# Nanobody variants against a Defence against restriction A C-terminal domain

The target was a Defence against restriction A C-terminal domain-containing protein, possibly represented by just one domain. Its binding site comprised a strand-and-loop surface from Tyr36 to Arg42, a helical patch of Asn56, Ile59 and Asp60, and a largely hydrophobic tail from Leu64 onward, with Leu8 alongside.

Target sequence: MKYKYYSLERPVMPGTYPKPKDNPAMLIHNFNSREYVPEIGRMACGYIEYDKPLENKDIDGYELMPAAFFS

Starting nanobody (VHH, 121 residues): QVQLQESGGGLVQAGGSLRLSCTYSGQIFDDSAVGWFRQAPGKERETVATITWLSSYPQYADAVKGRFTISRDNAKDTVYLEMNSLKPEDTAVYYCASIRYLRRGRWEYNWGQGTQVTVSS

This is the structural model for those sequences.
């Protein structure tokens, strides 16, 4: 199962995404430039996928937005 | 501030269908979504379906995929939830809300008052 998070303001690069214990990043994809993403209805610079959901502290601390509109 | 009002709830037999309506007034921002949520007795409120405002991109909870459809009719200022193949587990108060992601894990919601859906076995 994969959990996808968009970086709204900056590319996903070393030091800009969380590395939780036992939940390594599975995929990182940066766009060539900031672009509109229909899935979230917002502009973003790229996204990162994990095998397990991130905790809110990591989402908050790294300014990510979940692709799914679940709270 | 946007105001939302649900309608169309009621009592239905398992396997039946029901269409909920969410009529809104006021502004919904382009970077928002509108969603349907539900809360059964003794359970936490959960997301059922969402649709992004500018792009009209739908998302569904796993429990309702293939059975429920979210849609919009901008001429009527209304968002719909078409519910098919209803199960007793779908019994809940259904809420419509506008949803806006602000930042840092924070979400802004504007809730309707809810409409009861009861599915008898």
């Amino acid at each position: 199962m994969k959990y996808k998070y968009y970086s709204l303001e900056r590319p996903v690069m070393p030091g800009t995404y969380p590395k939780p214990k036992d939940n390594p990043a599975m995929l990182i994809h940066n766009f060539n430039s900031r672009e509109y993403v229909p899935e979230i209805g917002r502009m973003a610079c790229g996204y990162i996928e994990y095998d397990k959901p991130l905790e809110n502290k990591d989402i908050d601390g790294y300014e990510l937005m979940p692709a799914a509109f679940f709270s | 501030q946007v105001q939302l009002q649900e309608s169309g709830g009621g009592l239905v037999q398992a396997g039946g269908s029901l269409r909920l309506s969410c009529t809104y007034s006021g502004q919904i921002f382009d970077d928002s979504a509108v969603g349907w949520f539900r809360q059964a007795p003794g359970k936490e409120r959960e997301t059922v379906a969402t649709i992004t405002w500018l792009s009209s991109y739908p998302q569904y909870a796993d429990a309702v995929k293939g059975r429920f459809t979210i849609s919009r009719d901008n001429a009527k200022d209304t968002v719909y939830l078409e519910m098919n193949s209803l199960k007793p587990e779908d019994t809940a108060v259904y809420y419509c809300a506008s949803i806006r992601y602000l930042r840092r894990g924070r979400w802004e919601y504007n809730w309707g008052q809810g409409t009861q859906v009861t599915v008898s076995s």

All structures and binding effects described here were computed, not measured. Numbering ran sequentially along each chain rather than by an antibody scheme. Every mutation was in the binder, and each variant was compared with the template, the best design up to that point.

Initially, CDR2 lay against target Tyr36 to Gly41 and reached Phe69, which CDR1 also touched. CDR3 spanned the target's tail, Arg42 and Asp60.

## p.Ser55Tyr + p.Tyr57Phe + p.Arg104Gly + p.Gly105Asn

These four mutations were expected to enhance affinity greatly. In CDR2, Tyr55 still rested on target Tyr36 but gave up serine's hydrogen bonds, while Phe57 kept the contacts with target Pro38 and Glu39. In CDR3, Gly104 lost the salt bridge to target Asp60, but binder Arg103 took it over. Asn105 hydrogen-bonded to target Asn56 and packed against Ile59, where glycine had offered little. Better engagement of the helix was a plausible cause, though no mutation was isolated. This variant became the template.

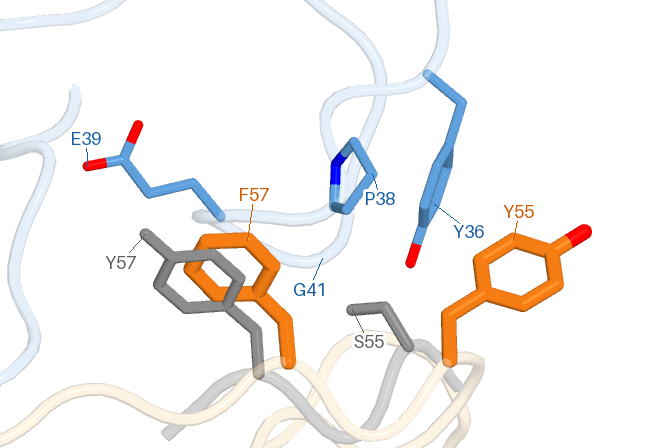
Binder p.Ser55Tyr + p.Tyr57Phe near target Tyr36, Pro38 and Glu39, with old side chains gray, new ones orange and target residues blue. Each close-up shows one of several predicted models, with close polar atoms joined by dashes; the description keeps to bonds found in a majority of the models.

## p.Leu54Val + p.Tyr55Ile

The predicted effect of this CDR2 pair was positive. The shorter Val54 only grazed target Tyr36, but Ile55 packed on both Tyr36 and Pro38, and binder Thr52 regained a contact with target Ile40. A compact, branched side chain may have fitted better against the two rings. Both mutations were carried into the template.

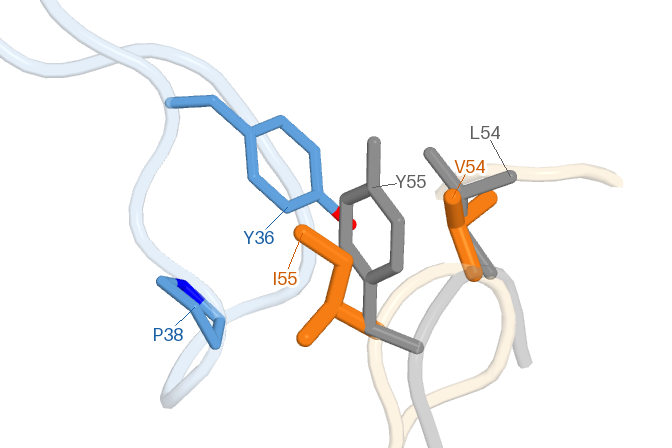
Binder p.Leu54Val + p.Tyr55Ile beside target Tyr36 and Pro38.

## p.Asp31Leu + p.Thr52Tyr + p.Ile55Met + p.Trp107Leu

This variant underperformed severely in silico and could not be placed reliably on the target. In the template, CDR1's Asp31 formed a salt bridge with target Arg42, Thr52 hydrogen-bonded to the target's Pro38 backbone, and CDR3's Trp107 covered target Met65, Pro66 and Phe69. Lost charge, crowding at position 52 or reduced hydrophobic cover could each have contributed.

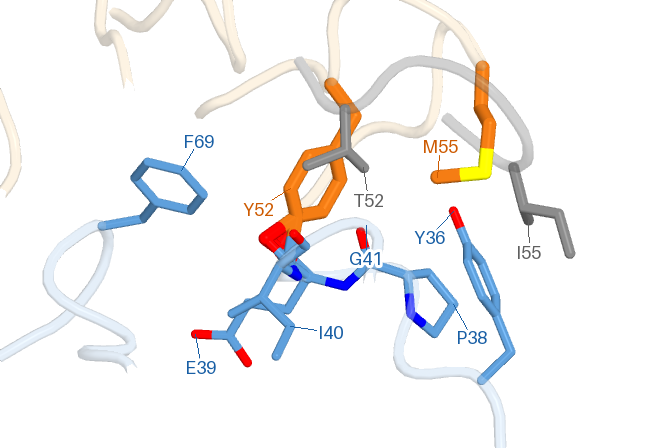
Binder p.Thr52Tyr + p.Ile55Met near target Tyr36, Pro38, Ile40 and Phe69.

## p.Gly104Ala + p.Trp107Phe

Together, these CDR3 mutations were expected to hurt badly. Ala104 gained contact with target Asp60, but Phe107 reached only Phe69, leaving target Met65 and Pro66. Binder Tyr101 also lost its backbone hydrogen bond to target Arg42. A single ring seemed too small to replace the indole, although the alanine may have shared responsibility.

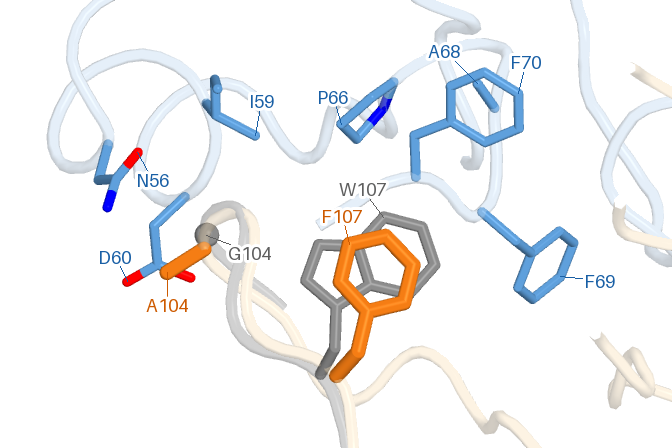
Binder p.Gly104Ala + p.Trp107Phe near target Asp60, Pro66 and Phe69.

## p.Thr50Leu + p.Thr52Tyr + p.Trp107Ile + p.Tyr109Ser

The predicted effect was strongly negative, and no dependable complex emerged. Binder Thr50, Thr52 and Trp107 had all packed around target Phe69, while Tyr109 only brushed Ser71. Enlarging both threonines while shrinking the tryptophan probably spoiled the fit around that ring.

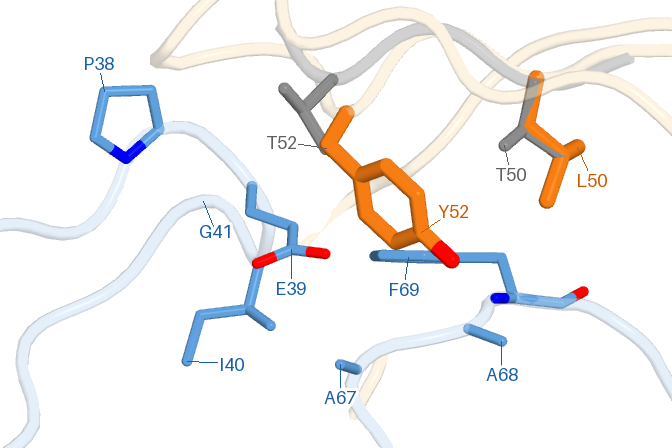
Binder p.Thr50Leu + p.Thr52Tyr, overlaid on the template's pose, near target Pro38, Ile40 and Phe69.

## p.Asp31Tyr + p.Val54Phe + p.Phe57Asn + p.Gln59Met

This set was expected to reduce affinity sharply. The binding mode was uncertain, so only the old contacts offered clues. Tyr31 lacked the charge to pair with target Arg42, Asn57 removed the ring from target Pro38, and Met59 could not reproduce glutamine's hydrogen bond to the target's Ala67 backbone.

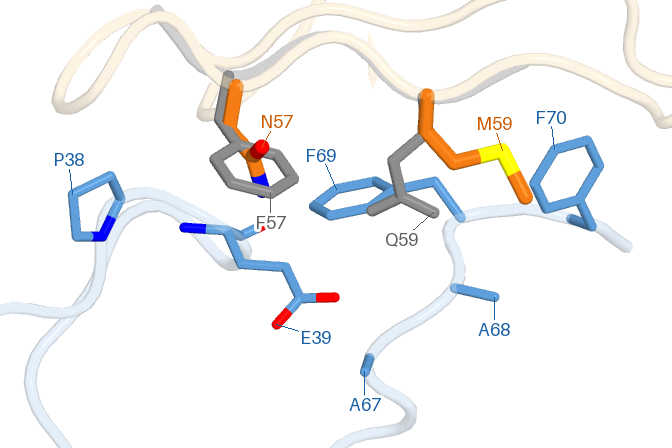
Binder p.Phe57Asn + p.Gln59Met, overlaid on the template's pose, near target Pro38, Glu39, Ala67 and Phe70.

## p.Tyr101Leu + p.Gly104Asn

With these CDR3 mutations, the design fell far below the template in silico and had no convincing placement. Tyr101 had packed on target Arg42, Met65 and Pro66 and hydrogen-bonded to the Leu64 backbone. Leucine offered neither ring nor hydroxyl, while Asn104 added bulk beside the target helix.

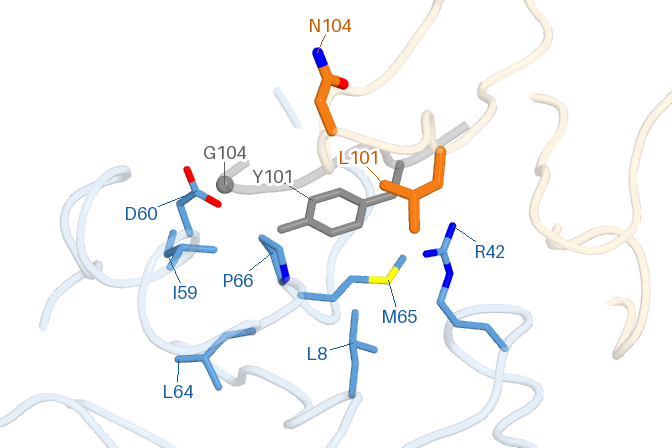
Binder p.Tyr101Leu + p.Gly104Asn, overlaid on the template's pose, near target Arg42, Asp60, Leu64 and Met65.

## p.Ile55Trp + p.Trp107Tyr

These aromatic substitutions were expected to hurt considerably. Trp55 kept isoleucine's contacts with target Tyr36 and Pro38, whereas Tyr107, like phenylalanine before it, held Phe69 but lost target Met65 and Pro66. That repeated loss suggested the breadth of the indole mattered.

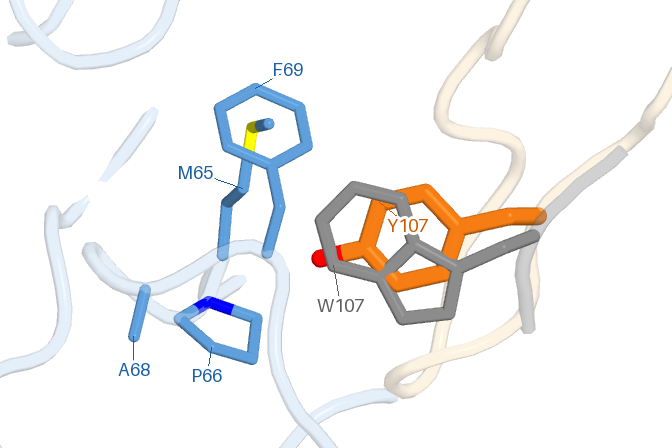
Binder p.Trp107Tyr beside target Met65, Pro66 and Phe69.

## p.Val54Leu + p.Tyr101Trp + p.Gly104Arg + p.Asn105Ser

A large negative effect was predicted for this combination. Leu54 regained target Tyr36, and Trp101 reached target Ile59 but lost the bond to Leu64. Ser105 hydrogen-bonded to target Asp60 instead of Asn56, while Arg104 hardly met Asp60. The salt bridges from binder Asp31 and Arg103 both disappeared, so the added packing apparently failed to repay the lost polar contacts.

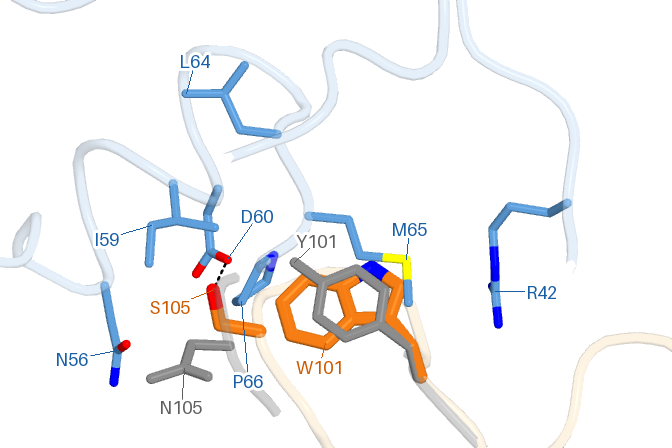
Binder p.Tyr101Trp + p.Asn105Ser near target Arg42, Asn56, Ile59, Asp60 and Leu64.

## p.Ala33Phe + p.Thr52Tyr + p.Tyr101Phe + p.Tyr109Gly

This variant underperformed by a wide margin in silico, with its position unresolved. The small binder residues Ala33 and Thr52 had both touched target Phe69, where two new rings may not have fitted. Phe101 also lacked the hydroxyl for bonding to target Leu64.

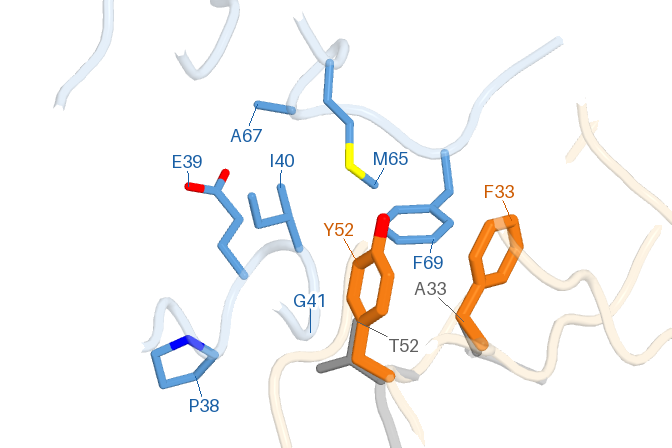
Binder p.Ala33Phe + p.Thr52Tyr, overlaid on the template's pose, near target Ile40, Gly41 and Phe69.

## p.Asp30Gly + p.Gly104Ala

These two small mutations were expected to reduce affinity substantially. CDR1 position 30 skimmed target Tyr36 and Gly41 both before and after, and Ala104 again packed on target Asp60. The contacts did not explain the result, though altered loop flexibility was possible at either position.

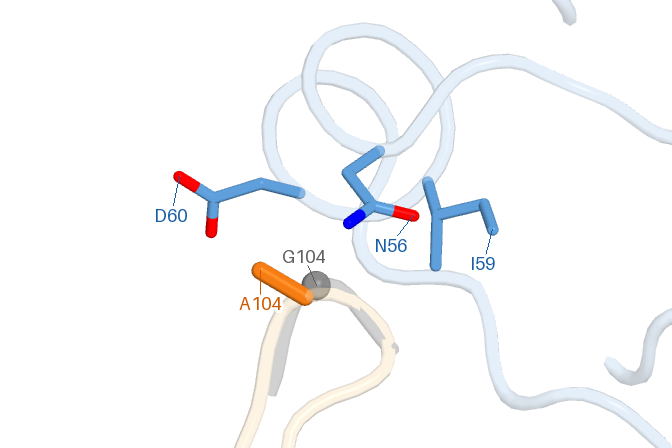
Binder p.Gly104Ala beside target Asn56, Ile59 and Asp60.

## p.Thr50Gly + p.Asn105Asp

The pair had a strongly negative predicted effect and gave no trustworthy binding mode. Gly50 removed a side chain that had touched target Phe69. Asp105 replaced the amide that bonded to target Asn56 with a negative charge, which nearby Asp60 on the target may have repelled.

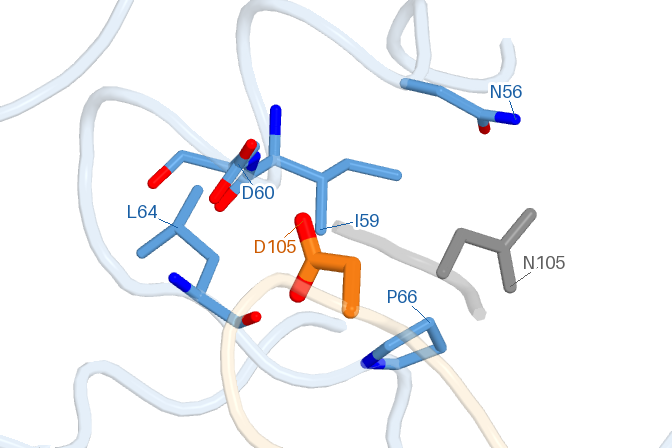
Binder p.Asn105Asp, overlaid on the template's pose, near target Asn56, Ile59 and Asp60.

## p.Phe57Val + p.Gln59Thr + p.Tyr101Phe + p.Gly104Ser

These mutations were expected to hurt greatly, and the complex could not be modelled with confidence. The shorter Val57 and Thr59 may have fallen short of target Pro38 and Ala67, respectively. Phe101 again lacked its hydroxyl, and Ser104 added a side chain near the target helix.

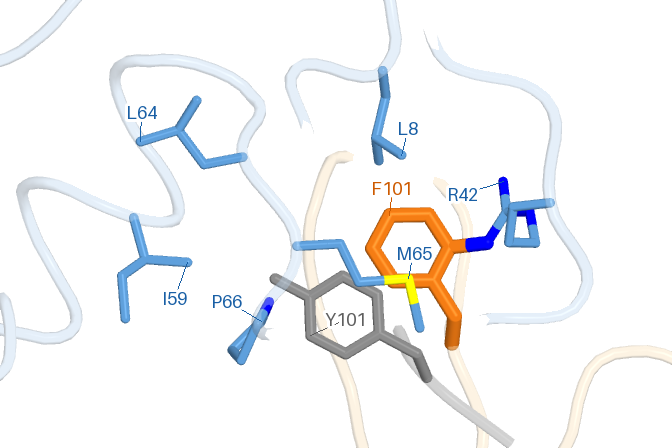
Binder p.Tyr101Phe near target Arg42, Leu64, Met65 and Pro66.

## p.Asp31Gln + p.Thr52Asn

This polar pair underperformed markedly in silico. Neutral Gln31 lost the salt bridge to target Arg42 and made no stable contact. Asn52 preserved the bond to the target's Pro38 backbone but no longer packed on Ile40 or Phe69, suggesting that threonine supplied useful nonpolar surface too. Binder Gln59 and Tyr101 also lost bonds to target Ala67 and Arg42, respectively.

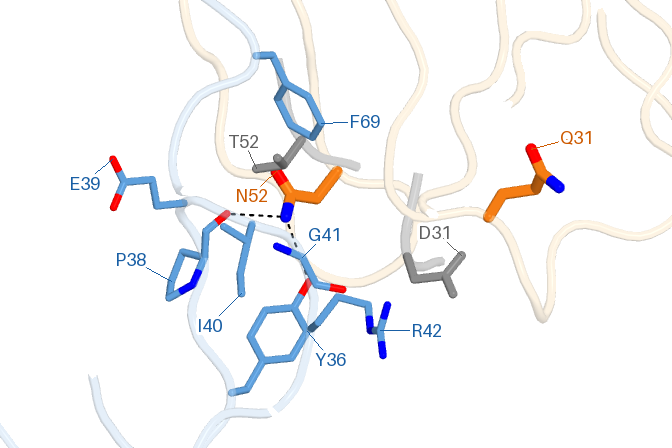
Binder p.Asp31Gln + p.Thr52Asn near target Pro38, Ile40, Arg42 and Phe69.

## p.Asp31Ile + p.Thr52Tyr + p.Tyr101Phe + p.Asn105Ala

Affinity was expected to drop steeply, and no reliable arrangement was found. The mutations removed the groups that had bonded to target Arg42, Leu64 and Asn56, and enlarged binder position 52. Every variant carrying Tyr52 had lacked a clear placement, though always alongside other mutations.

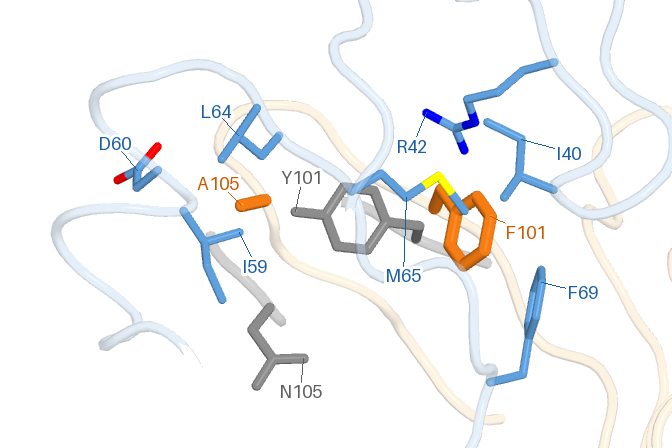
Binder p.Tyr101Phe + p.Asn105Ala, overlaid on the template's pose, near target Arg42, Ile59 and Leu64.

## p.Asp31Lys + p.Thr52Ile + p.Tyr101Met + p.Gly104His

The predicted effect was heavily negative, with the binder's orientation left in doubt. Lys31 put a like charge where aspartate had paired with target Arg42. Ile52 and Met101 lacked the hydroxyls for bonding to target Pro38 and Leu64, and His104 may have constrained CDR3.

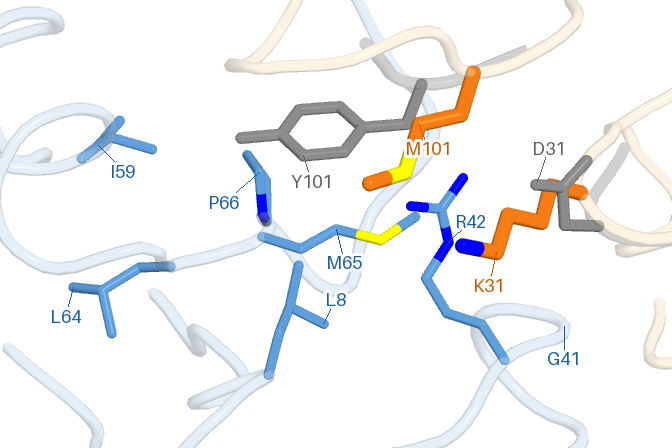
Binder p.Asp31Lys + p.Tyr101Met, overlaid on the template's pose, near target Arg42, Leu64 and Met65.

## p.Ile55Pro + p.Phe57Tyr + p.Pro58Gln + p.Asn105Ser

This variant greatly underperformed in silico and yielded no credible complex. Binder Pro58 had made no stable contact, but removing it while adding Pro55 may have reshaped CDR2 against target Tyr36 and Pro38. Ser105 also removed the amide that had bonded to target Asn56.

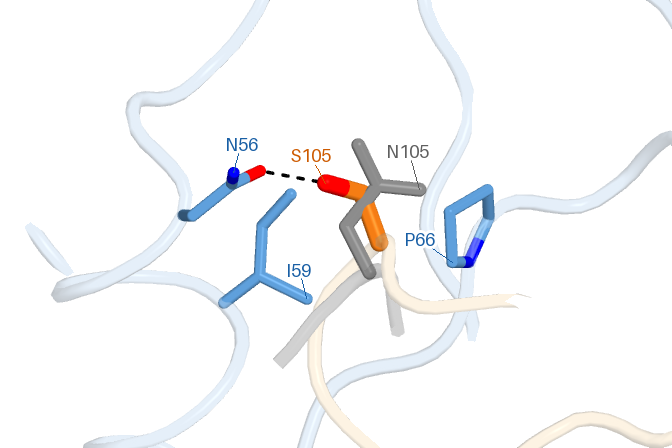
Binder p.Asn105Ser near target Asn56, Ile59 and Pro66.

## The resulting design and the target's preferences

The best design came from the second variant and carried p.Leu54Val + p.Ser55Ile + p.Tyr57Phe + p.Arg104Gly + p.Gly105Asn relative to the start. It far outperformed the starting nanobody in silico, with a confidently modelled interface.

Final sequence: QVQLQESGGGLVQAGGSLRLSCTYSGQIFDDSAVGWFRQAPGKERETVATITWVISFPQYADAVKGRFTISRDNAKDTVYLEMNSLKPEDTAVYYCASIRYLRGNRWEYNWGQGTQVTVSS

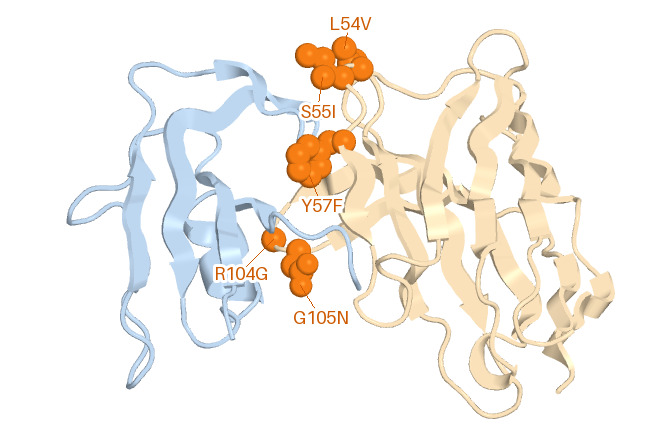
The final complex, with the target pale blue, the binder pale orange and side chains differing from the start as orange spheres.

Because mutations always came in groups, the preferences at individual positions remained inferences. Around target Phe69, the predictions favored small binder residues, Ala33, Thr50 and Thr52, together with the broad Trp107, which also covered target Met65 and Pro66. Binder Tyr101 supplied a ring for that same patch and a hydroxyl for the target's Leu64 backbone, while binder Gln59 bonded to target Ala67. Hydrophobic Ile55 and Phe57 suited the surface around target Pro38.

Among polar contacts, the predictions favored an acid at binder position 31 opposite target Arg42, Arg103 opposite target Asp60, and a neutral amide at 105 for target Asn56, with glycine at 104. They disfavored combinations that crowded target Phe69, shrank binder Trp107, replaced Tyr101, added a side chain at 104 or gave up either salt bridge.